Mutating a nanobody against YqjI

A tyrosine juts from a helix of YqjI, a transcriptional regulator from Eubacteriales, in the middle of the surface that this nanobody is modelled to cover. Around it lie a proline, a leucine and a second tyrosine, and the neighbouring strands add charged and polar groups. Every structure and effect described here is computed, and none comes from a binding measurement.

Target sequence, possibly one domain of the protein: MANRNLYRIEMLILKVLEEDDCYGYQLTQTIKEKTGGQIVLKEGTLYPVLYRLLDQGFITDRKELVGRRQTRVYYHLEPAGKEHLDKLIEDYYGLVDAIQCILGSR

Starting nanobody: QVQLVESGGGLVQAGGSLRLSCAASGIDFEDSIMGWYRQAPGKERELVAGIPVDEDDKYYADSVKGRFTISRDNAKNTVYLQMNSLKPEDTAVYYCAAKEAGSSSGFYWGQGTQVTVSS

Here is the predicted structure of the unmutated complex.
């Protein structure tokens, strides 16, 4: 039950996509696995963010056939999305550094 | 020229049902992600339901899950939103949205259809 206010969900999604194209279930599973179960994105959180990223042109989608009768929608990070990701990461660590000024080094 | 035309909105009592339709033209419908958004007065537009090319990955907002069903008919280039057990808080303008796979140009939008749910 992570509180999303400290970081932007799209940062995590774009970072995973930087490494490889993924479909929705892969995104949630990869984030869950990499964070040791601490961050589990629900459908109510994941898909509104994906649709926003698609609308902004930060990611694109493609249909792929999986087997004979199924398709999946894979998401792909675009150059504009990579620029956005880099800014999100910079903003996140800037925030962490600012908070550290109050909390002190530990 | 892409056109999305919504229909089926109206006034309904709480507990009732409506079925919205969105007819698409000028788009590769079969290879498009489709969605329904809504916007109540003074609020931001929110994604209510989404249906990708593959129907297995349908999305519903928590506020409508179990009550609304999105579906598509590729032969008719039409996406539907079946709305059951309607509540006054479902009152909004409902918009159809579409995006072709592989495009970075963002979503196309319909003009919207009003849904009003009275108590």
């Amino acid at each position: 039950m992570a509180n999303r206010n400290l970081y932007r969900i799209e940062m995590l999604i774009l970072k995973v996509l930087e490494e490889d194209d993924c479909y929705g279930y892969q995104l949630t599973q990869t984030i869950k696995e990499k964070t040791g179960g601490q961050i589990v994105l629900k459908e109510g959180t994941l898909y509104p963010v994906l649709y926003r990223l698609l609308d902004q042109g930060f990611i694109t989608d493609r249909k792929e056939l999986v087997g004979r009768r199924q398709t999946r929608v894979y998401y792909h990070l675009e150059p504009a999305g990579k620029e956005h990701l880099d800014k999100l990461i910079e903003d996140y660590y800037g925030l962490v550094d600012a908070i550290q000024c109050i909390l002190g080094s530990r | 020229q892409v056109q999305l035309v919504e229909s089926g909105g109206g006034l309904v009592q709480a507990g009732g049902s409506l079925r919205l339709s969105c007819a698409a033209s000028g788009i590769d419908f079969e290879d498009s992600i489709m969605g329904w958004y809504r916007q109540a007065p003074g609020k931001e537009r929110e994604l209510v339901a989404g249906i990708p090319v593959d129907e297995d990955d349908k999305y519903y907002a928590d506020s409508v899950k179990g009550r609304f069903t999105i579906s598509r008919d590729n032969a008719k280039n039409t996406v539907y939103l079946q709305m059951n057990s309607l509540k006054p808080e479902d009152t909004a303008v409902y918009y159809c949205a579409a995006k072709e796979a592989g495009s970075s140009s963002g979503f196309y939008w319909g003009q919207g259809t009003q849904v009003t749910v009275s108590s």

Residues are numbered sequentially along each chain, without an antibody numbering scheme. Each design mutates the working design, the best one so far, and is compared with it.

Design 1. Glutamate goes in place of the nanobody's Tyr59, a CDR2 residue lying against the target's Glu43, Gly44, Tyr47 and Pro48. Predicted affinity is about the same, and the working design stays. The nanobody adopts a different pose, with glutamate touching the target's Lys42 and Gly44 and hydrogen bonding to Thr45 and the Gly44 backbone. These polar contacts may offset the lost ring packing.

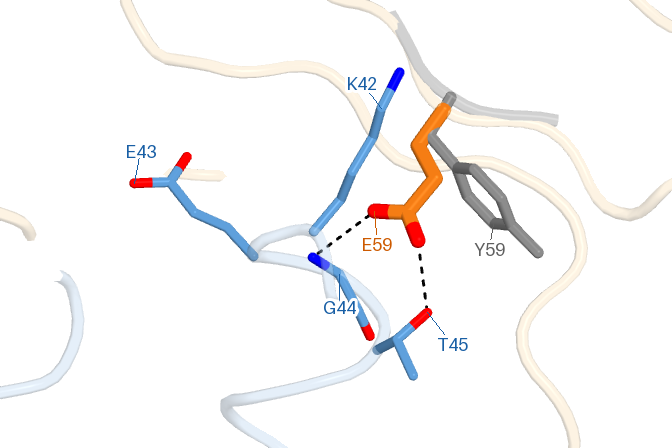
Glutamate in place of Tyr59 near the target's Lys42, Glu43, Gly44 and Thr45, with the superposed old side chain gray, the new one orange and target residues blue. The close-ups each come from a single predicted structure, whose polar contacts are dashed; the text goes by what most predictions agree on, which may be fewer bonds.

Design 2. In CDR3, Phe107 rests on the target's Tyr51, Leu54 and Asp55, and its backbone hydrogen bonds to Asp55. With arginine in its place, predicted affinity is much lower, so phenylalanine stays. No reliable pose emerges. Although an aspartate is nearby, a flexible, charged side chain probably covers the tyrosine and leucine poorly.

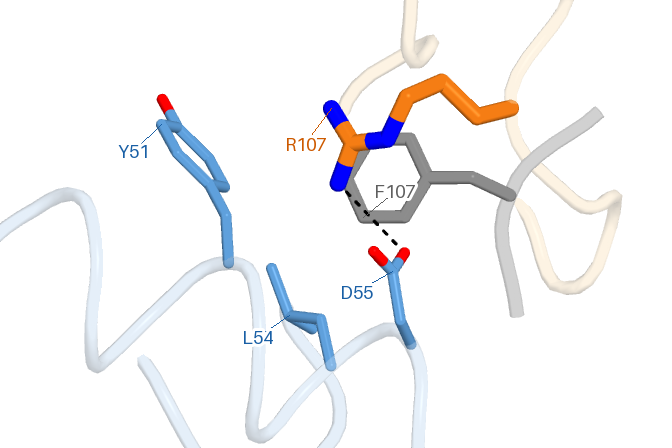
Arginine in place of Phe107, with the target's Tyr51, Leu54 and Asp55.

Design 3. Tryptophan in place of Tyr59 puts a larger ring where tyrosine meets the target's Glu43, Gly44, Tyr47 and Pro48. Predicted affinity is lower, and the mutation is dropped. The binding pose is uncertain, but the double ring may be too bulky for this stretch of helix.

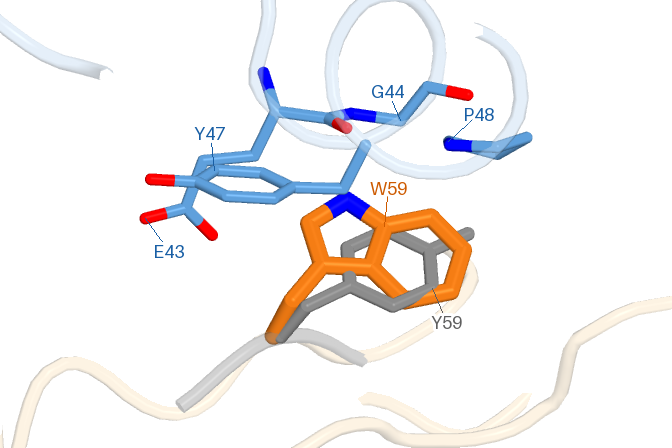
Tryptophan in place of Tyr59, overlaid near the target's Glu43, Gly44, Tyr47 and Pro48.

Design 4. Methionine goes in place of Gly106, a CDR3 residue that only grazes the target's Leu54 and Asp55. The result is a much lower predicted affinity, and glycine is retained. The nanobody cannot be placed with confidence. Perhaps the loop needs glycine's flexibility, or has no room for a side chain.

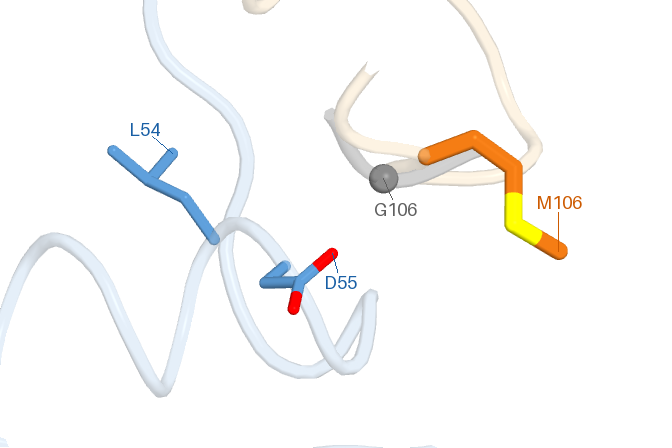
Methionine in place of Gly106, overlaid near the target's Leu54 and Asp55.

Design 5. Proline in place of Phe107 replaces the ring that covers the target's Tyr51, Leu54 and Asp55. Predicted affinity is far lower, with no dependable pose, and the working design stands. Proline offers less packing surface and lacks a backbone NH, so it could compromise both the nonpolar contact and the hydrogen bond to Asp55.

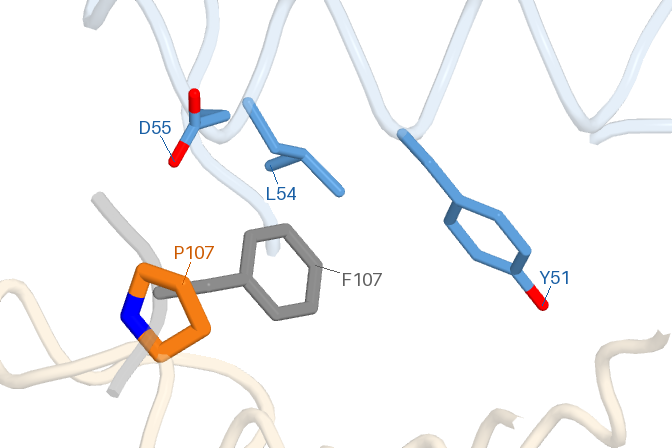
Proline in place of Phe107, with the target's Tyr51, Leu54 and Asp55.

Design 6. Val53 in CDR2 leans on the target's Lys63, and alanine goes in its place. Predicted affinity is higher, making this the working design. Alanine still touches Lys63, so the contacts do not explain the gain. The smaller side chain may simply let the loop settle more easily.

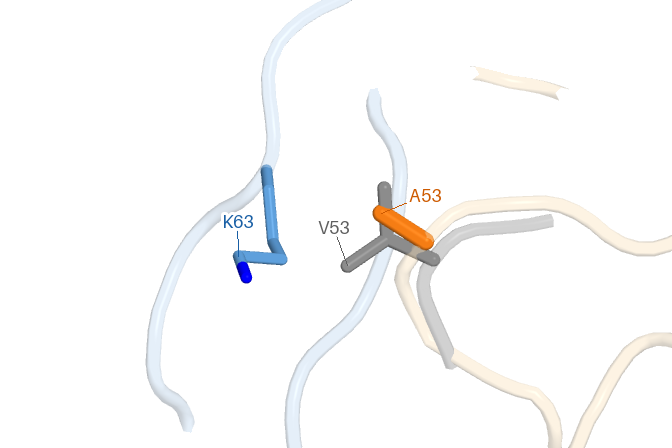
Alanine in place of Val53, with the target's Lys63.

Design 7. Four mutations come together: arginine in place of Asp31, valine in place of Ile33, tyrosine in place of Gly50 and proline in place of Phe107. In CDR1, Asp31 forms a salt bridge with the target's Lys63, and Ile33 touches its Tyr51 and Asp61. Gly50 in CDR2 skims Tyr51, while Phe107 covers Tyr51, Leu54 and Asp55. Predicted affinity is much lower, no clear pose forms, and all four are discarded. The proline was damaging alone and could suffice here. A positive charge facing Lys63 may add to the cost.

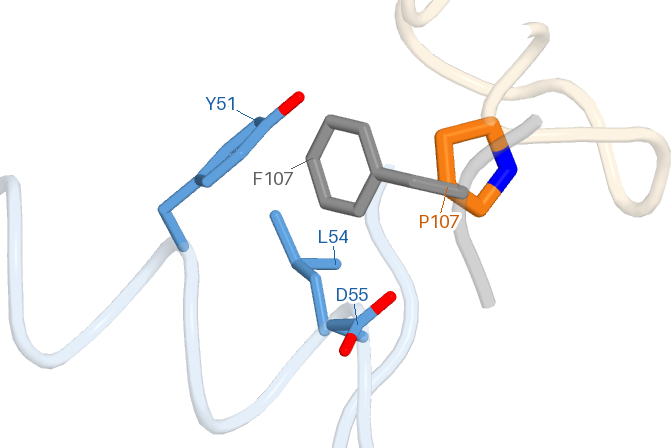
Proline in place of Phe107, one of this design's mutations, with the target's Tyr51, Leu54 and Asp55.

Design 8. Histidine in place of Phe107 offers another flat ring to the target's Tyr51, Leu54 and Asp55. Predicted affinity comes out far lower, so phenylalanine remains. The pose is unresolved, but histidine is plausibly too small and polar to substitute.

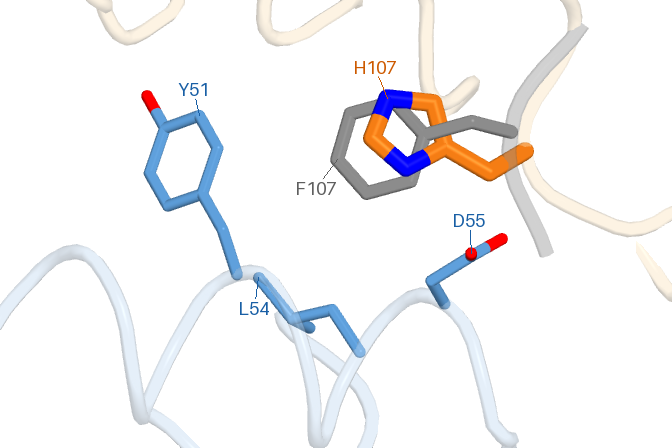
Histidine in place of Phe107, overlaid near the target's Tyr51, Leu54 and Asp55.

Design 9. Leucine in place of Phe107 keeps a nonpolar side chain at the contact with the target's Tyr51, Leu54 and Asp55. Predicted affinity is much lower, without a trustworthy pose, and leucine is set aside. Taken together, the replacements suggest that this spot needs a side chain that is broad, flat and nonpolar at once.

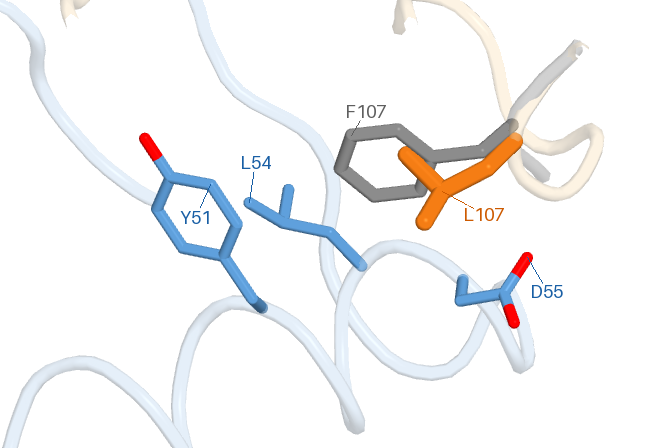
Leucine in place of Phe107, overlaid near the target's Tyr51, Leu54 and Asp55.

Design 10. Histidine goes in place of Ala101 in CDR3, which in the working design hardly reaches the target's Asp61. This gives higher predicted affinity and is carried forward. Histidine hydrogen bonds to Asp61 and lies against both it and Lys63, probably making use of a polar surface that alanine left open. Elsewhere, the nanobody's Glu30 backbone bonds to Lys63, its framework Leu47 meets the target's Pro48, and its Asp54 trades packing on the target's Thr71 for a hydrogen bond.

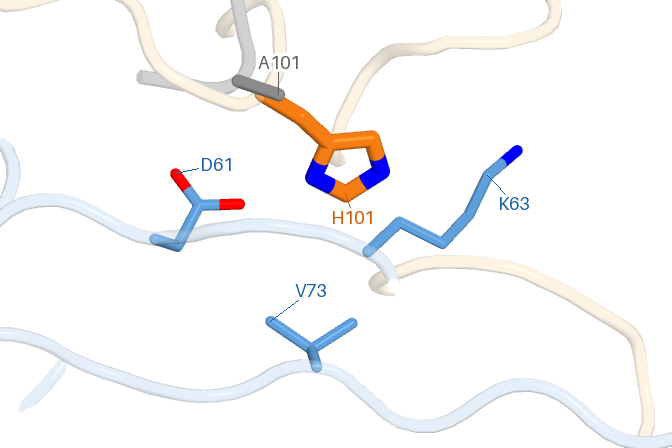
Histidine in place of Ala101, with the target's Asp61, Lys63 and Val73.

Design 11. Ser104 in CDR3 brushes the target's Gly57 and Thr60. With valine in its place, predicted affinity is far lower, and serine stays. No convincing pose is found, and serine's faint contacts do not explain so large an effect.

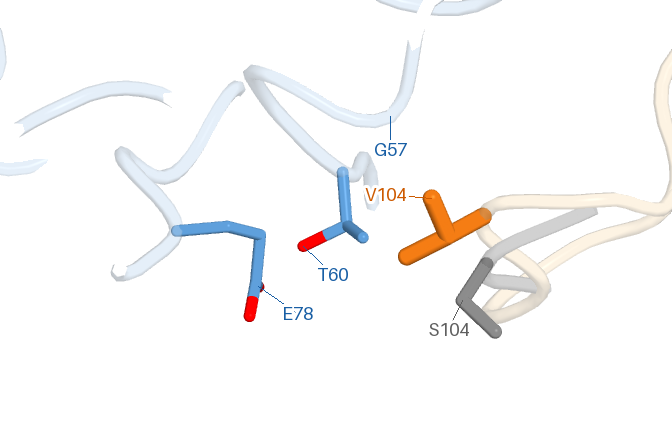
Valine in place of Ser104, overlaid near the target's Gly57, Thr60 and Glu78.

Design 12. This design has threonine in place of Ile51 in CDR2 and, in CDR3, aspartate in place of Lys99, valine in place of Ser104 and threonine in place of Ser105. Lys99 lies on the target's Leu54 and forms a salt bridge with its Asp61. The others make only glancing contact: Ile51 with the target's Tyr51, Ser104 with Gly57 and Thr60, and Ser105 with Leu54. Predicted affinity is much lower, the pose is uncertain, and nothing is kept. An aspartate facing Asp61 would be repelled, but the valine was costly alone, so the causes cannot be separated.

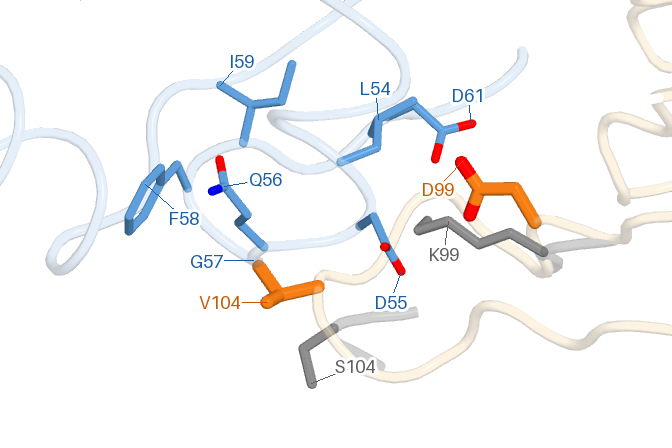
Aspartate in place of Lys99 and valine in place of Ser104, overlaid near the target's Leu54 to Ile59 and Asp61.

Design 13. Proline goes in place of Ile33, the CDR1 residue touching the target's Tyr51 and Asp61. Far lower predicted affinity follows, and the working design is unchanged. There is no reliable pose to inspect, but proline may distort the backbone and fall short of the tyrosine.

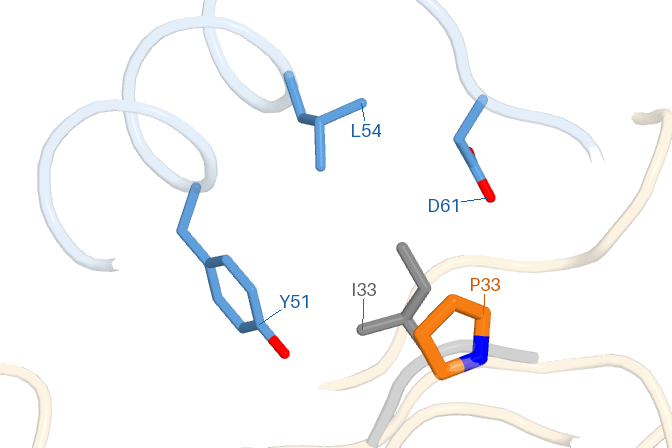
Proline in place of Ile33, overlaid near the target's Tyr51, Leu54 and Asp61.

Design 14. Leucine in place of Ile33 changes the branching of the side chain that meets the target's Tyr51 and Asp61. Predicted affinity is higher, and this becomes the working design. Leucine keeps only the Tyr51 contact. In CDR2, Asp54 again packs against the target's Thr71, while Asp56 and Asp57 bond to the target backbone at Thr71 and Val73, respectively. The nanobody's Glu30, Leu47 and Tyr59 lose contacts with the target's Lys63, Pro48 and Glu43, respectively. Leucine's shape may allow a shift that brings CDR2 closer to the strand.

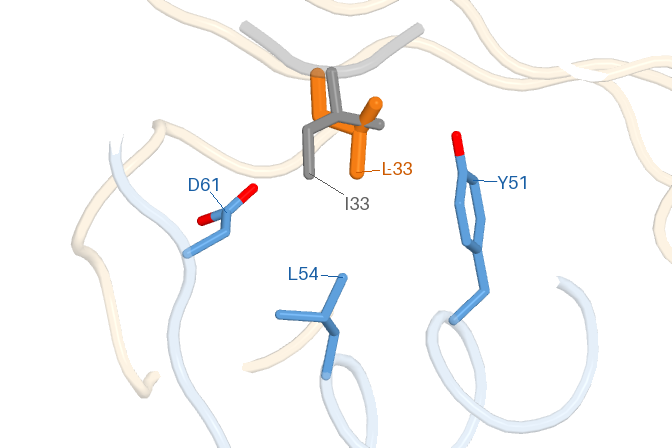
Leucine in place of Ile33, with the target's Tyr51, Leu54 and Asp61.

Design 15. Tyrosine goes in place of Ser103, a CDR3 residue scarcely in contact with the target's Thr60. Predicted affinity is much lower, so serine is retained. With no settled pose, the contacts offer no explanation, though a bulky ring might disturb the loop's shape.

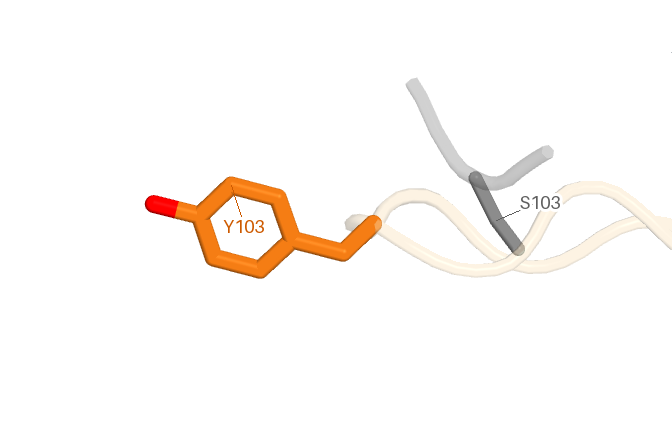
Tyrosine in place of Ser103 in an overlay, with no target residue close enough to draw.

Design 16. CDR2 receives isoleucine in place of Pro52 and proline in place of Glu55, while CDR3 receives proline in place of Glu100 and valine in place of Ser104. Pro52 touches the target's Val73, and Glu55 has no lasting contact. Glu100 grazes the target's Asp61, and Ser104 its Gly57 and Thr60. Predicted affinity is higher, and all four are kept. Ile52 now packs against the target's Tyr47 and Tyr51, Pro55 against Gln70, and Val104 against Thr60 and Glu78; Pro100 still only grazes Asp61. The nanobody's Asp54 now bonds to Thr71 through its backbone, and the Glu30 bond to Lys63 returns. Its earlier Asp54 and Asp56 bonds to Thr71 disappear, as does the Ala53 contact with Lys63. Added nonpolar packing and stiffer loops may help, but no single mutation can take the credit. Valine at 104 was harmful alone, so its effect appears to depend on the other residues present.

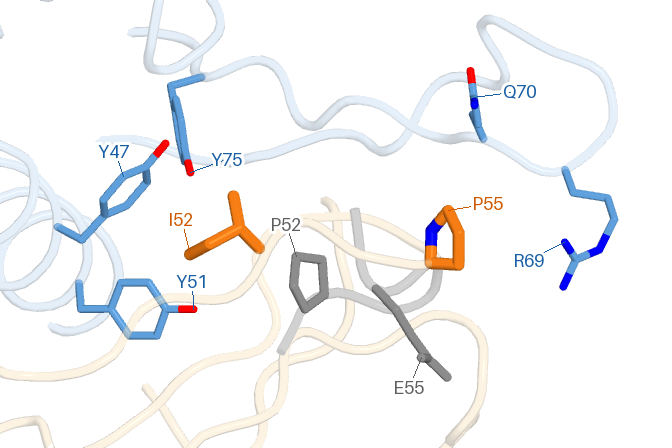
Isoleucine in place of Pro52 and proline in place of Glu55, with the old nanobody superposed, near the target's Tyr47, Tyr51, Arg69, Gln70 and Tyr75.

Design 16 is the best overall, with a confidently modelled interface and much higher predicted affinity than the start. It carries Leu33, Ile52, Ala53, Pro55, Pro100, His101 and Val104.

Final nanobody: QVQLVESGGGLVQAGGSLRLSCAASGIDFEDSLMGWYRQAPGKERELVAGIIADPDDKYYADSVKGRFTISRDNAKNTVYLQMNSLKPEDTAVYYCAAKPHGSVSGFYWGQGTQVTVSS

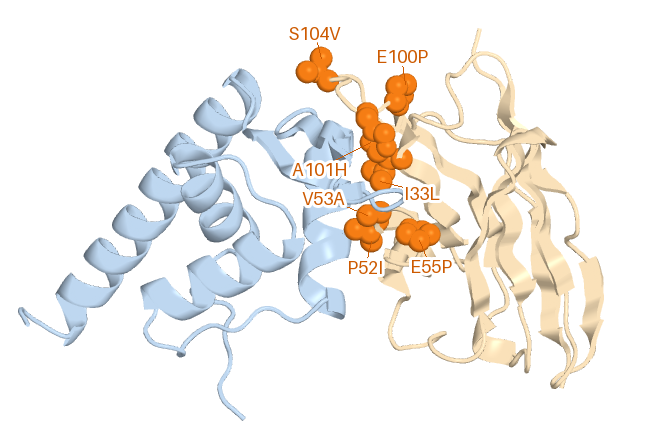
The final complex, with the target pale blue, the nanobody pale orange and the mutated side chains as orange spheres.

The predictions favor nonpolar cover for the target's Tyr51, supplied by the nanobody's Leu33, Leu47, Ile52 and especially Phe107, which also reaches Leu54 and Asp55. The nanobody's Tyr59 suits the target's Tyr47 and Pro48, although glutamate does about as well in another pose.

Along the strands, they favor polar partners. The target's Asp61 takes a salt bridge from Lys99, a hydrogen bond from His101 and backbone bonds from Gly102. The nanobody's Asp54 pairs with the target's Lys63 and bonds to Thr71, beside a small alanine at nanobody position 53.

In the nanobody, the predictions argue against replacing Phe107, putting proline at 33, or adding bulk at 59, 103 or 106. Reversing the charge at 31 or 99 looks risky, though neither was tested alone. Valine at 104 is favored only in the company of the other final mutations.